Engineer: The target is a pentapeptide repeat-containing protein from Chloroflexota: MANQQHLDLLKQSVHVWNQWRQEHPNILPDLSHSDLSWACLSNADLSGVNLNGVDFTWADLYRANLIKANLSQANLSGADLSGTHLCRANLDGADLNGALLYRANLRDTDLSQTNLQKAVLEETVLN

The starting binder is a nanobody, numbered sequentially along its chain: EVQLVESGGGLVQAGGSLRLSCVASGITLERRGLAWYRQPPGNERDWVATISRSEGYYADSVKGRFTVSRDNAKNTLYLQMNSLEPEDTATYYCWDNRDEIWGQGTLVTVSS

Computed backbone of the complex, before any changes:
């Protein structure tokens, strides 16, 4: 379950969240099972974050950093993941149905257990 | 060219109200994460309020007095400031999180 203080901080401002991440690099945030549907999270530093089972339905994650994030079982259907950094993210059981992955970087990411139906994969970096 | 232009600042007596506007050109503000920051004289910019879709989030110092909103038809972000205090004196900036763009700022001066 999500750490409520981490969730509240992210909802305040991505700019403030990113500054906090830089100031506390040893803290790995827990946002698991949170409702972040429709959230405006462009450019968020979500690297290494526990996002297991998160609801990102229709979220704006444009250019977010999700390197090594745990997105297992996450609902990313309809999300804007254009330009995201998803290298080495865990996407097992994640639902990316209809997600926009234009220019996303999915290098070194196992997609064999990931729903990519209707995803937009133009210029996506895949392994 | 993408621009954010703030307006509506000015001199106001303590207890008064102002409404700030931030008009965007070159982008559409709909569904964007948008924020207001303020920079008191001689200090760093402080977060004031964020609008994410239709929900507003506020710094503790302004809760209950300030309201952030947007009008998608006018491509405009608003900050309604009520019960103003001298400590609210600052240059107010709008911020677009997606393109990481600041406006030029509008000065609010609250006199006692």
């Amino acid at each position: 379950m999500a750490n409520q203080q981490h969730l509240d901080l992210l909802k305040q401002s991505v700019h403030v969240w990113n500054q906090w991440r830089q100031e506390h690099p040893n803290i790995l945030p827990d946002l698991s099972h949170s409702d972040l549907s429709w959230a405006c999270l462009s450019n968020a530093d979500l690297s290494g974050v526990n996002l297991n089972g998160v609801d990102f339905t229709w979220a704006d994650l444009y250019r977010a950093n999700l390197i090594k994030a745990n997105l297992s079982q996450a609902n990313l259907s309809g999300a804007d993941l254009s330009g995201t950094h998803l290298c080495r993210a865990n996407l097992d059981g994640a639902d990316l149905n209809g997600a926009l992955l234009y220019r996303a970087n999915l290098r070194d990411t196992d997609l064999s257990q990931t729903n990519l139906q209707k995803a937009v994969l133009e210029e996506t970096v895949l392994n | 060219e993408v621009q954010l232009v703030e307006s509506g600042g000015g001199l106001v007596q303590a207890g008064g109200s102002l409404r700030l506007s931030c008009v965007a050109s070159g982008i559409t503000l709909e569904r964007r994460g948008l924020a207001w920051y303020r920079q008191p004289p001689g200090n760093e910019r402080d977060w004031v309020a964020t609008i994410s879709r239709s929900e507003g989030y506020y710094a503790d110092s302004v809760k209950g007095r300030f309201t952030v909103s947007r009008d998608n038809a006018k491509n405009t972000l608003y900050l309604q400031m009520n019960s103003l205090e001298p400590e609210d004196t600052a240059t107010y900036y709008c911020w677009d999180n997606r393109d990481e763009i600041w406006g030029q700022g509008t000065l609010v001066t609250v006199s006692s």

Where do they meet?

Analyst: The site spans the target's largely helical stretch from Leu10 to Val16, loop residues from Asp35 to Asn43, and Asp60, Tyr62 and Asp80. The binder's framework residues Tyr37 and Trp47 lie against the helical stretch, CDR2 meets target Lys11, Gln12 and Trp38, and CDR3 sits around target Asn43. Every structure and binding effect described here is computed, not measured.

Engineer: How does the candidate G33T/Y57F fare?

Analyst: In the starting design, our template, Gly33 of CDR1 grazes target Cys40, and Tyr57 of CDR2 rests against target Lys11. Predicted binding is much weaker, with no reliable pose. Added bulk at 33 or the missing hydroxyl at 57 could be responsible.

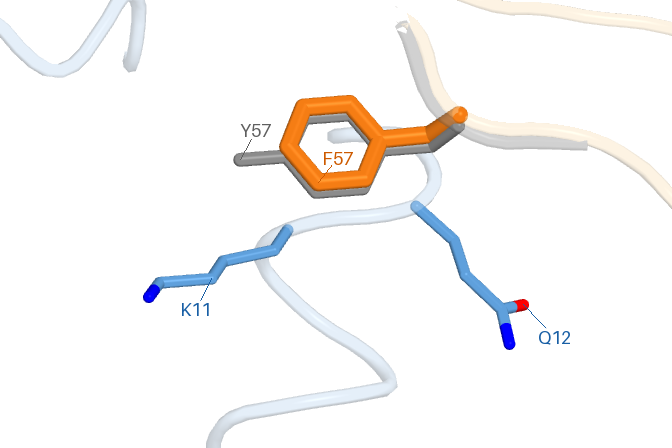
Y57F overlaid on the template's pose near target Lys11 and Gln12, with the old side chain gray, the new one orange and target residues blue. Here and below, any dashes link polar atoms that lie close in one sampled model; a bond that most other predictions lack is treated as absent in the text.

Engineer: What about R32V/Y57Q/E100T?

Analyst: Arg32 brushes target Cys40, Tyr57 meets target Lys11, and Glu100 in CDR3 lies against target Asn43. This candidate scores below the template, and its placement is uncertain. Glutamine may be a poor substitute for an aromatic ring along the lysine's hydrocarbon chain.

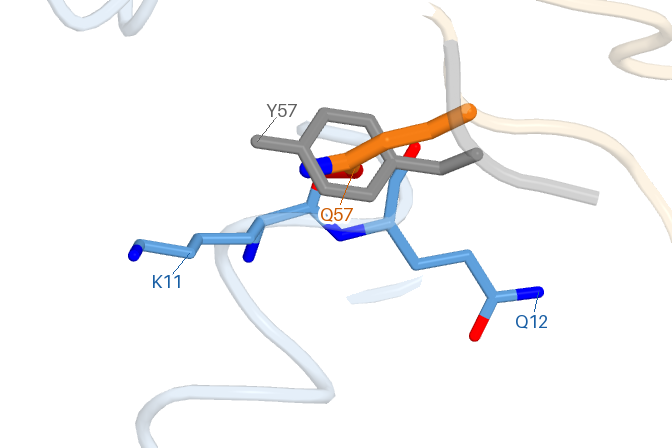
Y57Q beside target Lys11 and Gln12.

Engineer: And R31Y/R32K/R98K?

Analyst: Arg31 and Arg32 skim target Cys40, with Arg31 also near target Trp38. Arg98 in CDR3 forms salt bridges with target Asp60 and Asp80, packs against Ser42 and Tyr62, and hydrogen-bonds to Asn43 through its backbone. The candidate underperforms in silico, without a dependable pose. Lysine keeps the charge but may not span both aspartates as arginine's broad guanidinium group does.

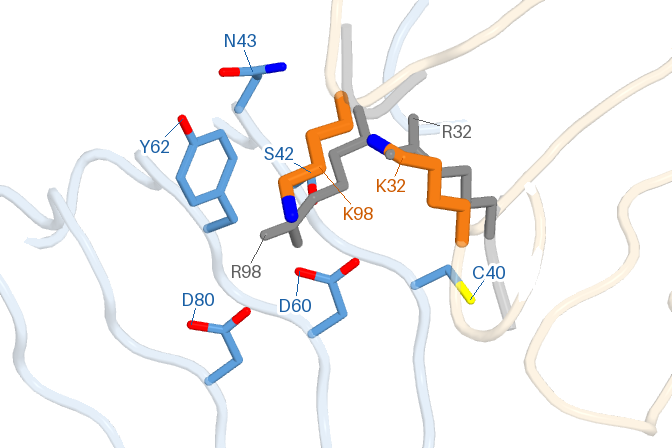
R98K and R32K with target Cys40, Asp60, Tyr62 and Asp80.

Engineer: What does R32G/Y57K do?

Analyst: It replaces the arginine near target Cys40 and the ring on target Lys11. The result is expected to be a weaker binder. Its geometry is unresolved, but the new lysine might repel the target's, and glycine might loosen CDR1.

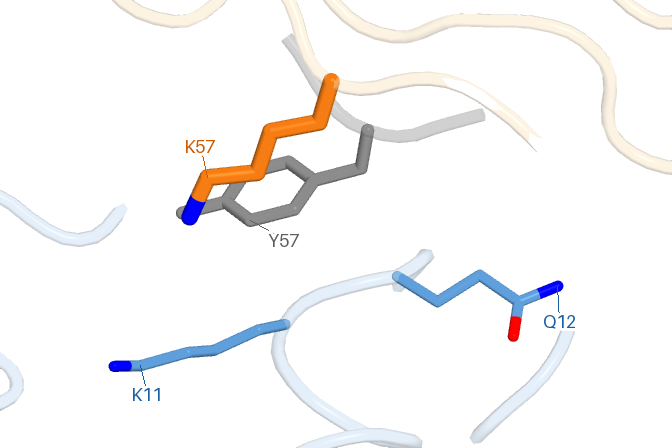
Y57K next to target Lys11 and Gln12.

Engineer: How about R32I/G33M/R53F?

Analyst: Arg32 and Gly33 lie at the edge of target Cys40, while Arg53 in CDR2 leans on target Trp38. Predicted binding is weaker, and no clear pose emerges. Methionine may crowd the interface, or phenylalanine may forfeit a cation's attraction to the tryptophan ring.

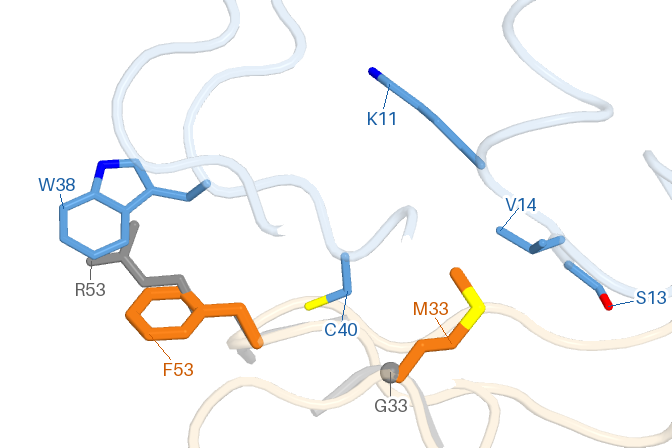
G33M and R53F among target Ser13, Val14, Trp38 and Cys40.

Engineer: And R31E/G33Y, both in CDR1?

Analyst: Arg31 lightly touches target Trp38 and Cys40, and Gly33 only the latter. The pair scores below the template and cannot be placed with confidence. Little direct contact is at stake, so the charge reversal or a lack of room for tyrosine seems a likelier cause.

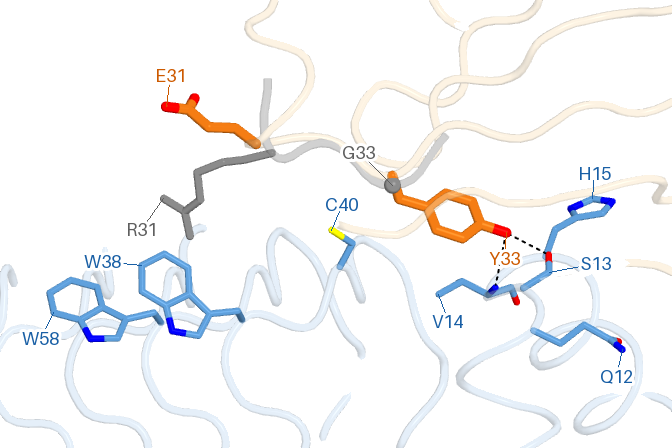
G33Y and R31E with target Ser13, Val14, Trp38 and Cys40.

Engineer: What happens with G33D/R53H/N97I?

Analyst: Gly33 borders target Cys40, and Arg53 meets target Trp38. Asn97 in CDR3 packs against target Val14 and hydrogen-bonds to the Ser42 backbone, while its own backbone bonds to target Asn43. This candidate underperforms badly in silico, with no trustworthy pose. Isoleucine's side chain cannot hydrogen-bond, which may add to any cost of the other mutations.

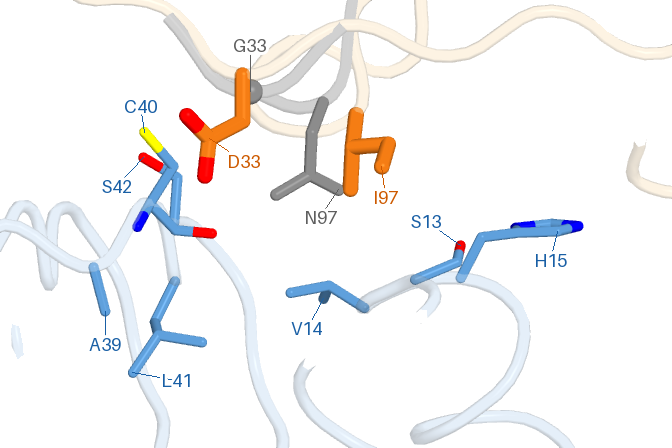
N97I and G33D overlaid on the template's pose near target Val14, Cys40 and Ser42.

Engineer: What of T50N/S52F/N97D?

Analyst: In CDR2, Thr50 contacts target Gln12 and bonds to its backbone, while Ser52 hardly reaches target Ala39 and Cys40. Asn97 sits among target Val14, Ser42 and Asn43. Predicted binding is stronger, and this becomes the template.

Asn50 now bonds to the backbones of target Lys11 and Gln12, and Phe52 nestles against target Lys11, Leu36 and Ala39. Asp97 keeps the Val14 and Asn43 contacts but loses the Ser42 bond. Binder Arg53 leaves target Trp38 for a salt bridge and backbone hydrogen bond with Asp35, and binder Tyr37 reaches target Val16. Covering a hydrophobic patch with phenylalanine plausibly helps, though no mutation can be credited alone.

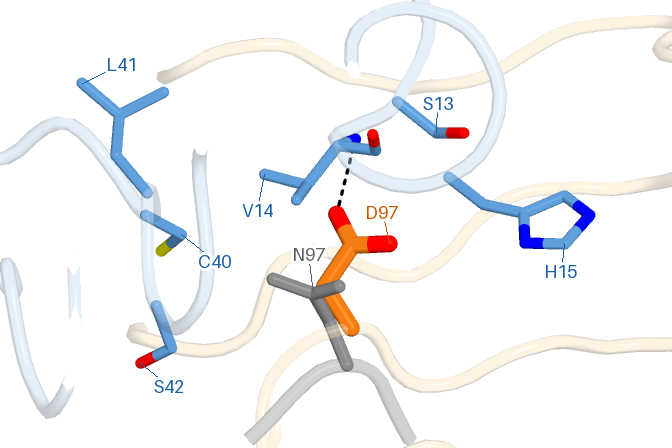
N97D beside target Val14, His15 and Ser42.

Engineer: From that template, what does N50L/R53G give?

Analyst: Asn50 bonds to the target backbone at Lys11 and Gln12, and Arg53 pairs with target Asp35. The candidate scores far below the template and lacks a settled pose. Neither new side chain can supply those polar interactions, which probably explains the drop.

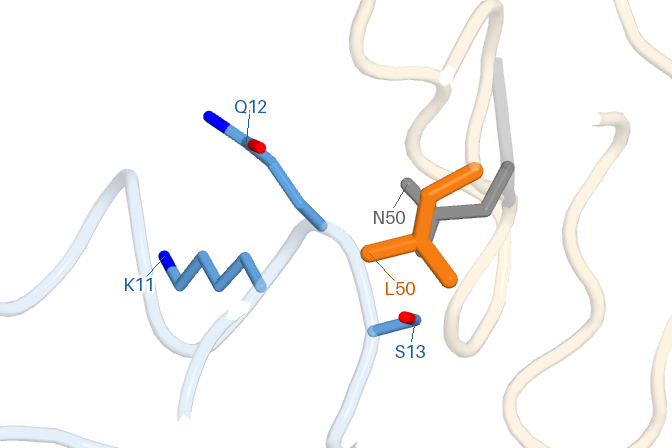
N50L overlaid on the template's pose near target Lys11, Gln12 and Ser13.

Engineer: And G33K/R53Y/R98Y?

Analyst: Gly33 grazes target Cys40, Arg53 bridges to target Asp35, and Arg98 to target Asp60 and Asp80. This is expected to be a much weaker binder. Its contacts are uncertain, but tyrosines would leave those aspartates without their positive partners, and lysine may not fit at 33.

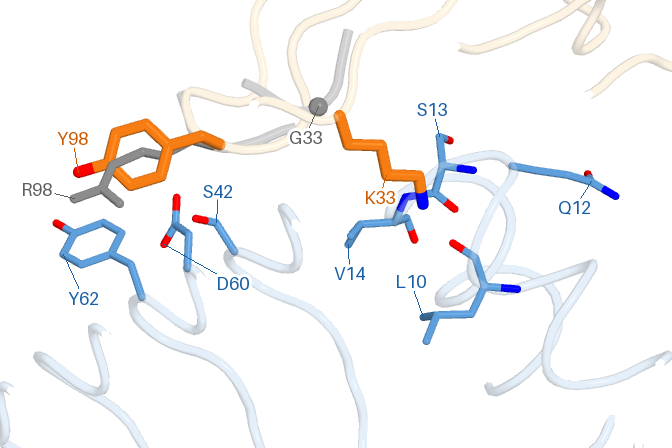
R98Y and G33K overlaid on the template's pose with target Ser13, Ser42, Asp60 and Tyr62.

Engineer: How does R53K/W95H compare?

Analyst: Arg53 holds both the side chain and backbone of target Asp35, and Trp95 in CDR3 rests on target His15. The candidate outperforms the template in silico by a wide margin and replaces it. Lys53 keeps the salt bridge without the backbone bond, His95 only brushes His15, and binder Tyr37 loses its contact with target Val16. These thinner contacts do not explain the gain.

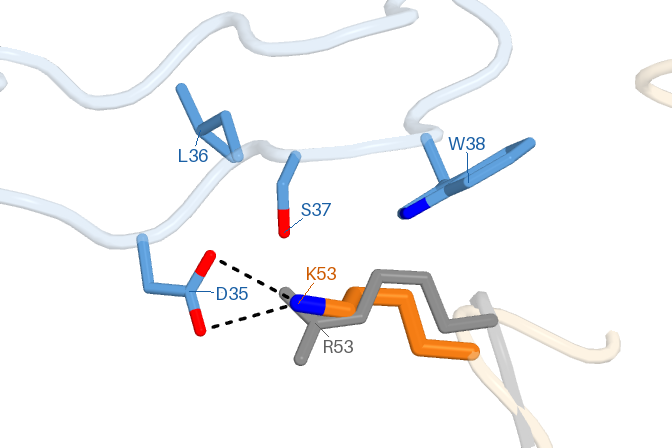
R53K with target Asp35, Leu36, Ser37 and Trp38.

Engineer: What about A35E/Y57K?

Analyst: Binder Ala35 just reaches target Ser13, and Tyr57 lies along target Lys11. Predicted binding is far weaker. Glu35 packs against Ser13 and hydrogen-bonds to it, Lys57 contacts target Lys11 and Gln12, and binder Trp47 gains packing with Ser13. However, Trp47 loses a bond to the Gln12 backbone, and binder Asn50 loses its Lys11 bond and Gln12 packing. The new contacts seem to displace more useful ones.

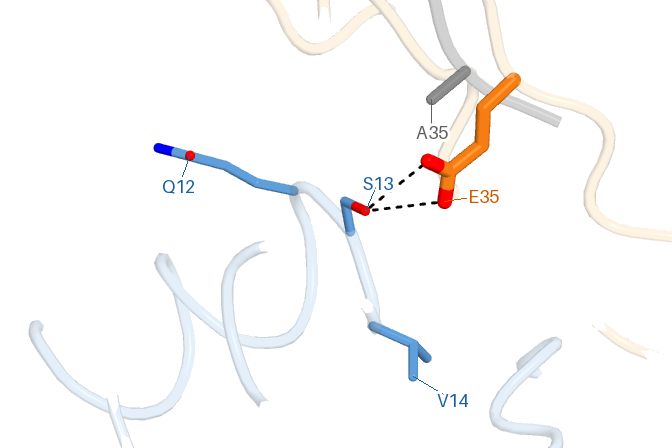
A35E beside target Gln12, Ser13 and Val14.

Engineer: And D97S/E100K in CDR3?

Analyst: In this template, Asp97 packs against target Val14 and bonds to its backbone, and both Asp97 and Glu100 contact target Asn43. The pair scores far below the template. Both new residues still reach Asn43, but Ser97 loses Val14. That loss may be the cause, as may the loop's shift toward positive charge.

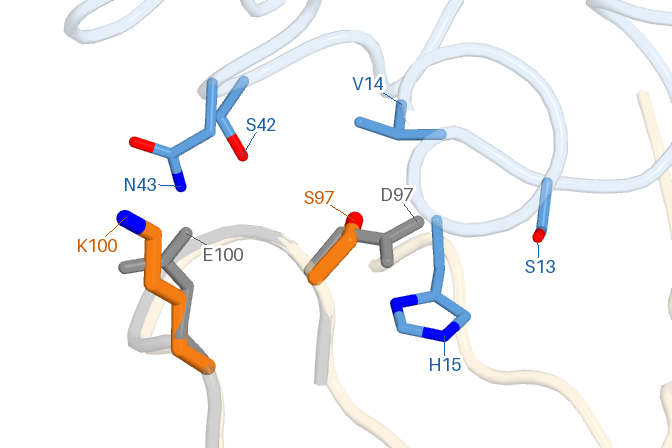
D97S and E100K with target Val14, His15, Ser42 and Asn43.

Engineer: What comes of G33P/A35V/Y57N?

Analyst: Gly33 and Ala35 skim target Cys40 and Ser13 respectively, while Tyr57 covers target Lys11. In silico, the candidate underperforms heavily. Pro33 and Val35 make fuller contact with those neighbours, but Asn57 scarcely reaches Lys11. The extra packing may not repay the lost ring, or proline may strain CDR1.

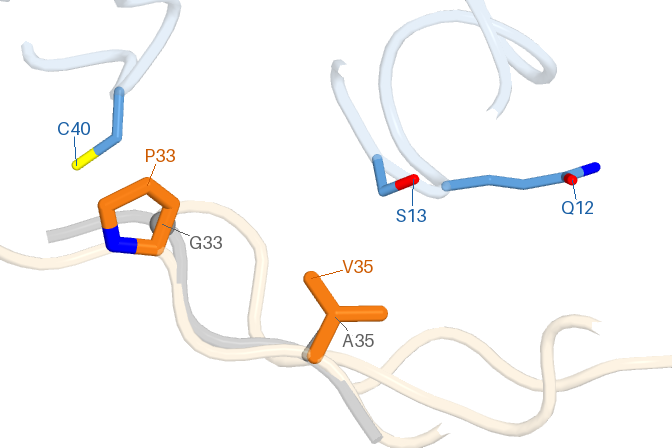
A35V and G33P near target Gln12, Ser13 and Cys40.

Engineer: How about D97F/R98S?

Analyst: Asp97 bonds to target Val14 and Asn43, and Arg98 reaches across target Ser42 and Tyr62 to Asp60 and Asp80. Predicted binding is much weaker, with no convincing pose. Phenylalanine's ring cannot replace aspartate's hydrogen bonding, and serine offers neither arginine's charge nor its reach, so CDR3 probably loses its hold.

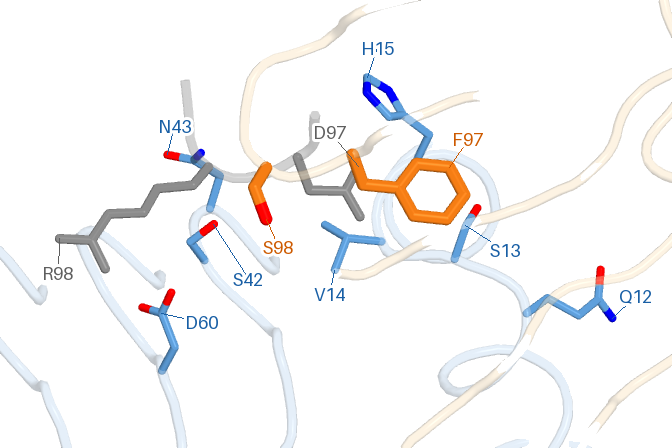
D97F and R98S among target Val14, Ser42, Asn43 and Asp60.

Engineer: What does L34T/E100Q do?

Analyst: Leu34 in CDR1 has no consistent contact with the target, and Glu100 lies against target Asn43. This candidate scores above the template and takes its place. Thr34 also lacks steady contact, and Gln100 only grazes Asn43. Nearby, binder His95 now packs against target His15, and Asp97 gains a bond to that residue's backbone. The benefit may be indirect, with either mutation letting CDR3 settle against the helix.

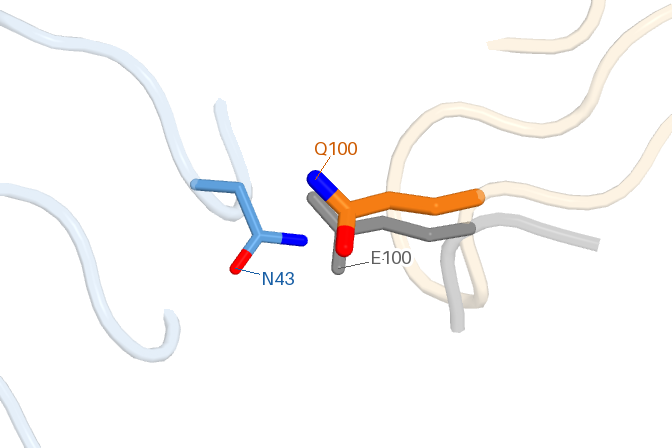
E100Q beside target Asn43.

Engineer: And N50F/D97E?

Analyst: Both original side chains bond to the target backbone, Asn50 at Lys11 and Gln12, and Asp97 at Val14 and His15. The candidate is expected to be a far weaker binder, and its orientation is unclear. Phenylalanine removes the amide, while glutamate keeps the charge but may be too long for the same bonds.

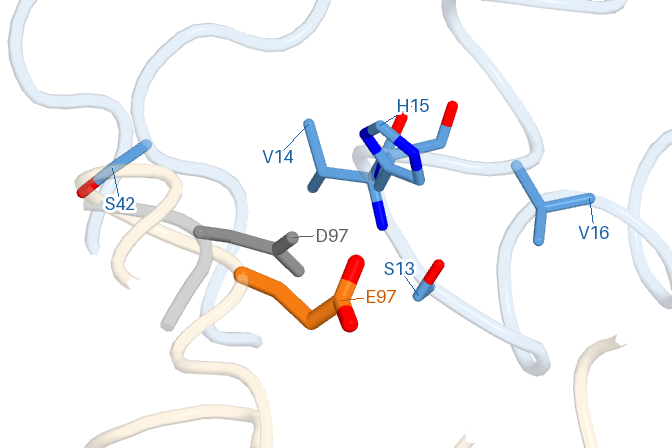
D97E overlaid on the template's pose near target Val14, His15 and Ser42.

Engineer: What about R31Q/G33R?

Analyst: Arg31 now rests against target Trp38, and Gly33 still brushes target Cys40. This scores far below the template, without a reliable pose. Glutamine may give up the tryptophan contact, and arginine may find too little room at 33.

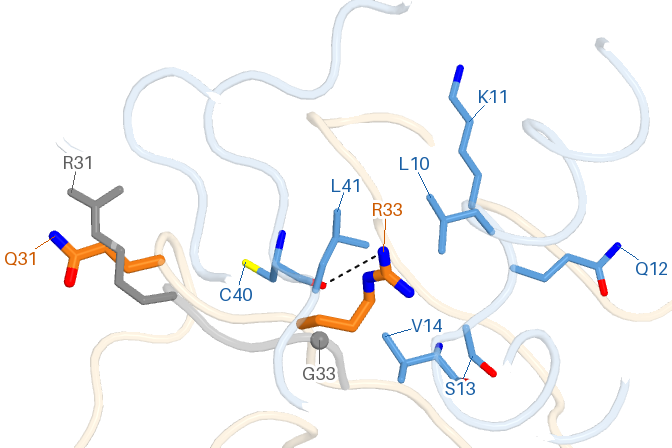
G33R and R31Q with target Gln12, Ser13, Val14 and Cys40.

Engineer: Which design is best overall?

Analyst: The one carrying L34T/T50N/S52F/R53K/W95H/N97D/E100Q. Its predicted binding is far stronger than the starting design's, and its interface is confidently modelled. Its sequence is: EVQLVESGGGLVQAGGSLRLSCVASGITLERRGTAWYRQPPGNERDWVANIFKSEGYYADSVKGRFTVSRDNAKNTLYLQMNSLEPEDTATYYCHDDRDQIWGQGTLVTVSS

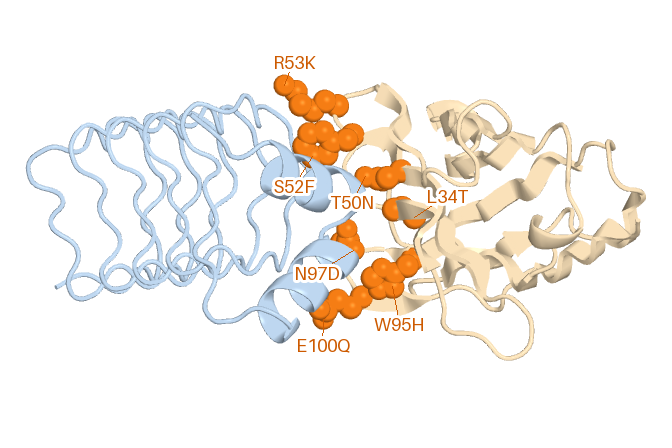
The final complex, with the target pale blue, the binder pale orange and side chains that differ from the start as orange spheres.

Engineer: So what does this target want from a binder?

Analyst: The predictions favor short polar side chains that bond to the backbone of the target's helical stretch: binder Asn50 for Lys11 and Gln12, and binder Asp97 for Val14 and His15. Aromatic rings surround them. Phe52 covers target Lys11, Leu36 and Ala39, Tyr57 also meets Lys11, Trp47 lies on target Gln12 and Val16, and Tyr37, His95 and Trp102 gather around target His15.

For the target's loops, they favor positive side chains: Arg98 for target Asp60 and Asp80, and Lys53 for target Asp35, with a hydrogen bond to Ser37. Binder Arg31 adds packing against target Trp38.

They disfavor replacing binder Gly33, Tyr57 or Arg98, removing the positive charge at 53, enlarging Ala35, or putting hydrophobic side chains at 50 or 97. Each of these lessons is inferred from mutations made in combination. Extra contact alone is a poor guide to predicted binding here, especially when it disturbs the hydrogen bonds to the target's backbone.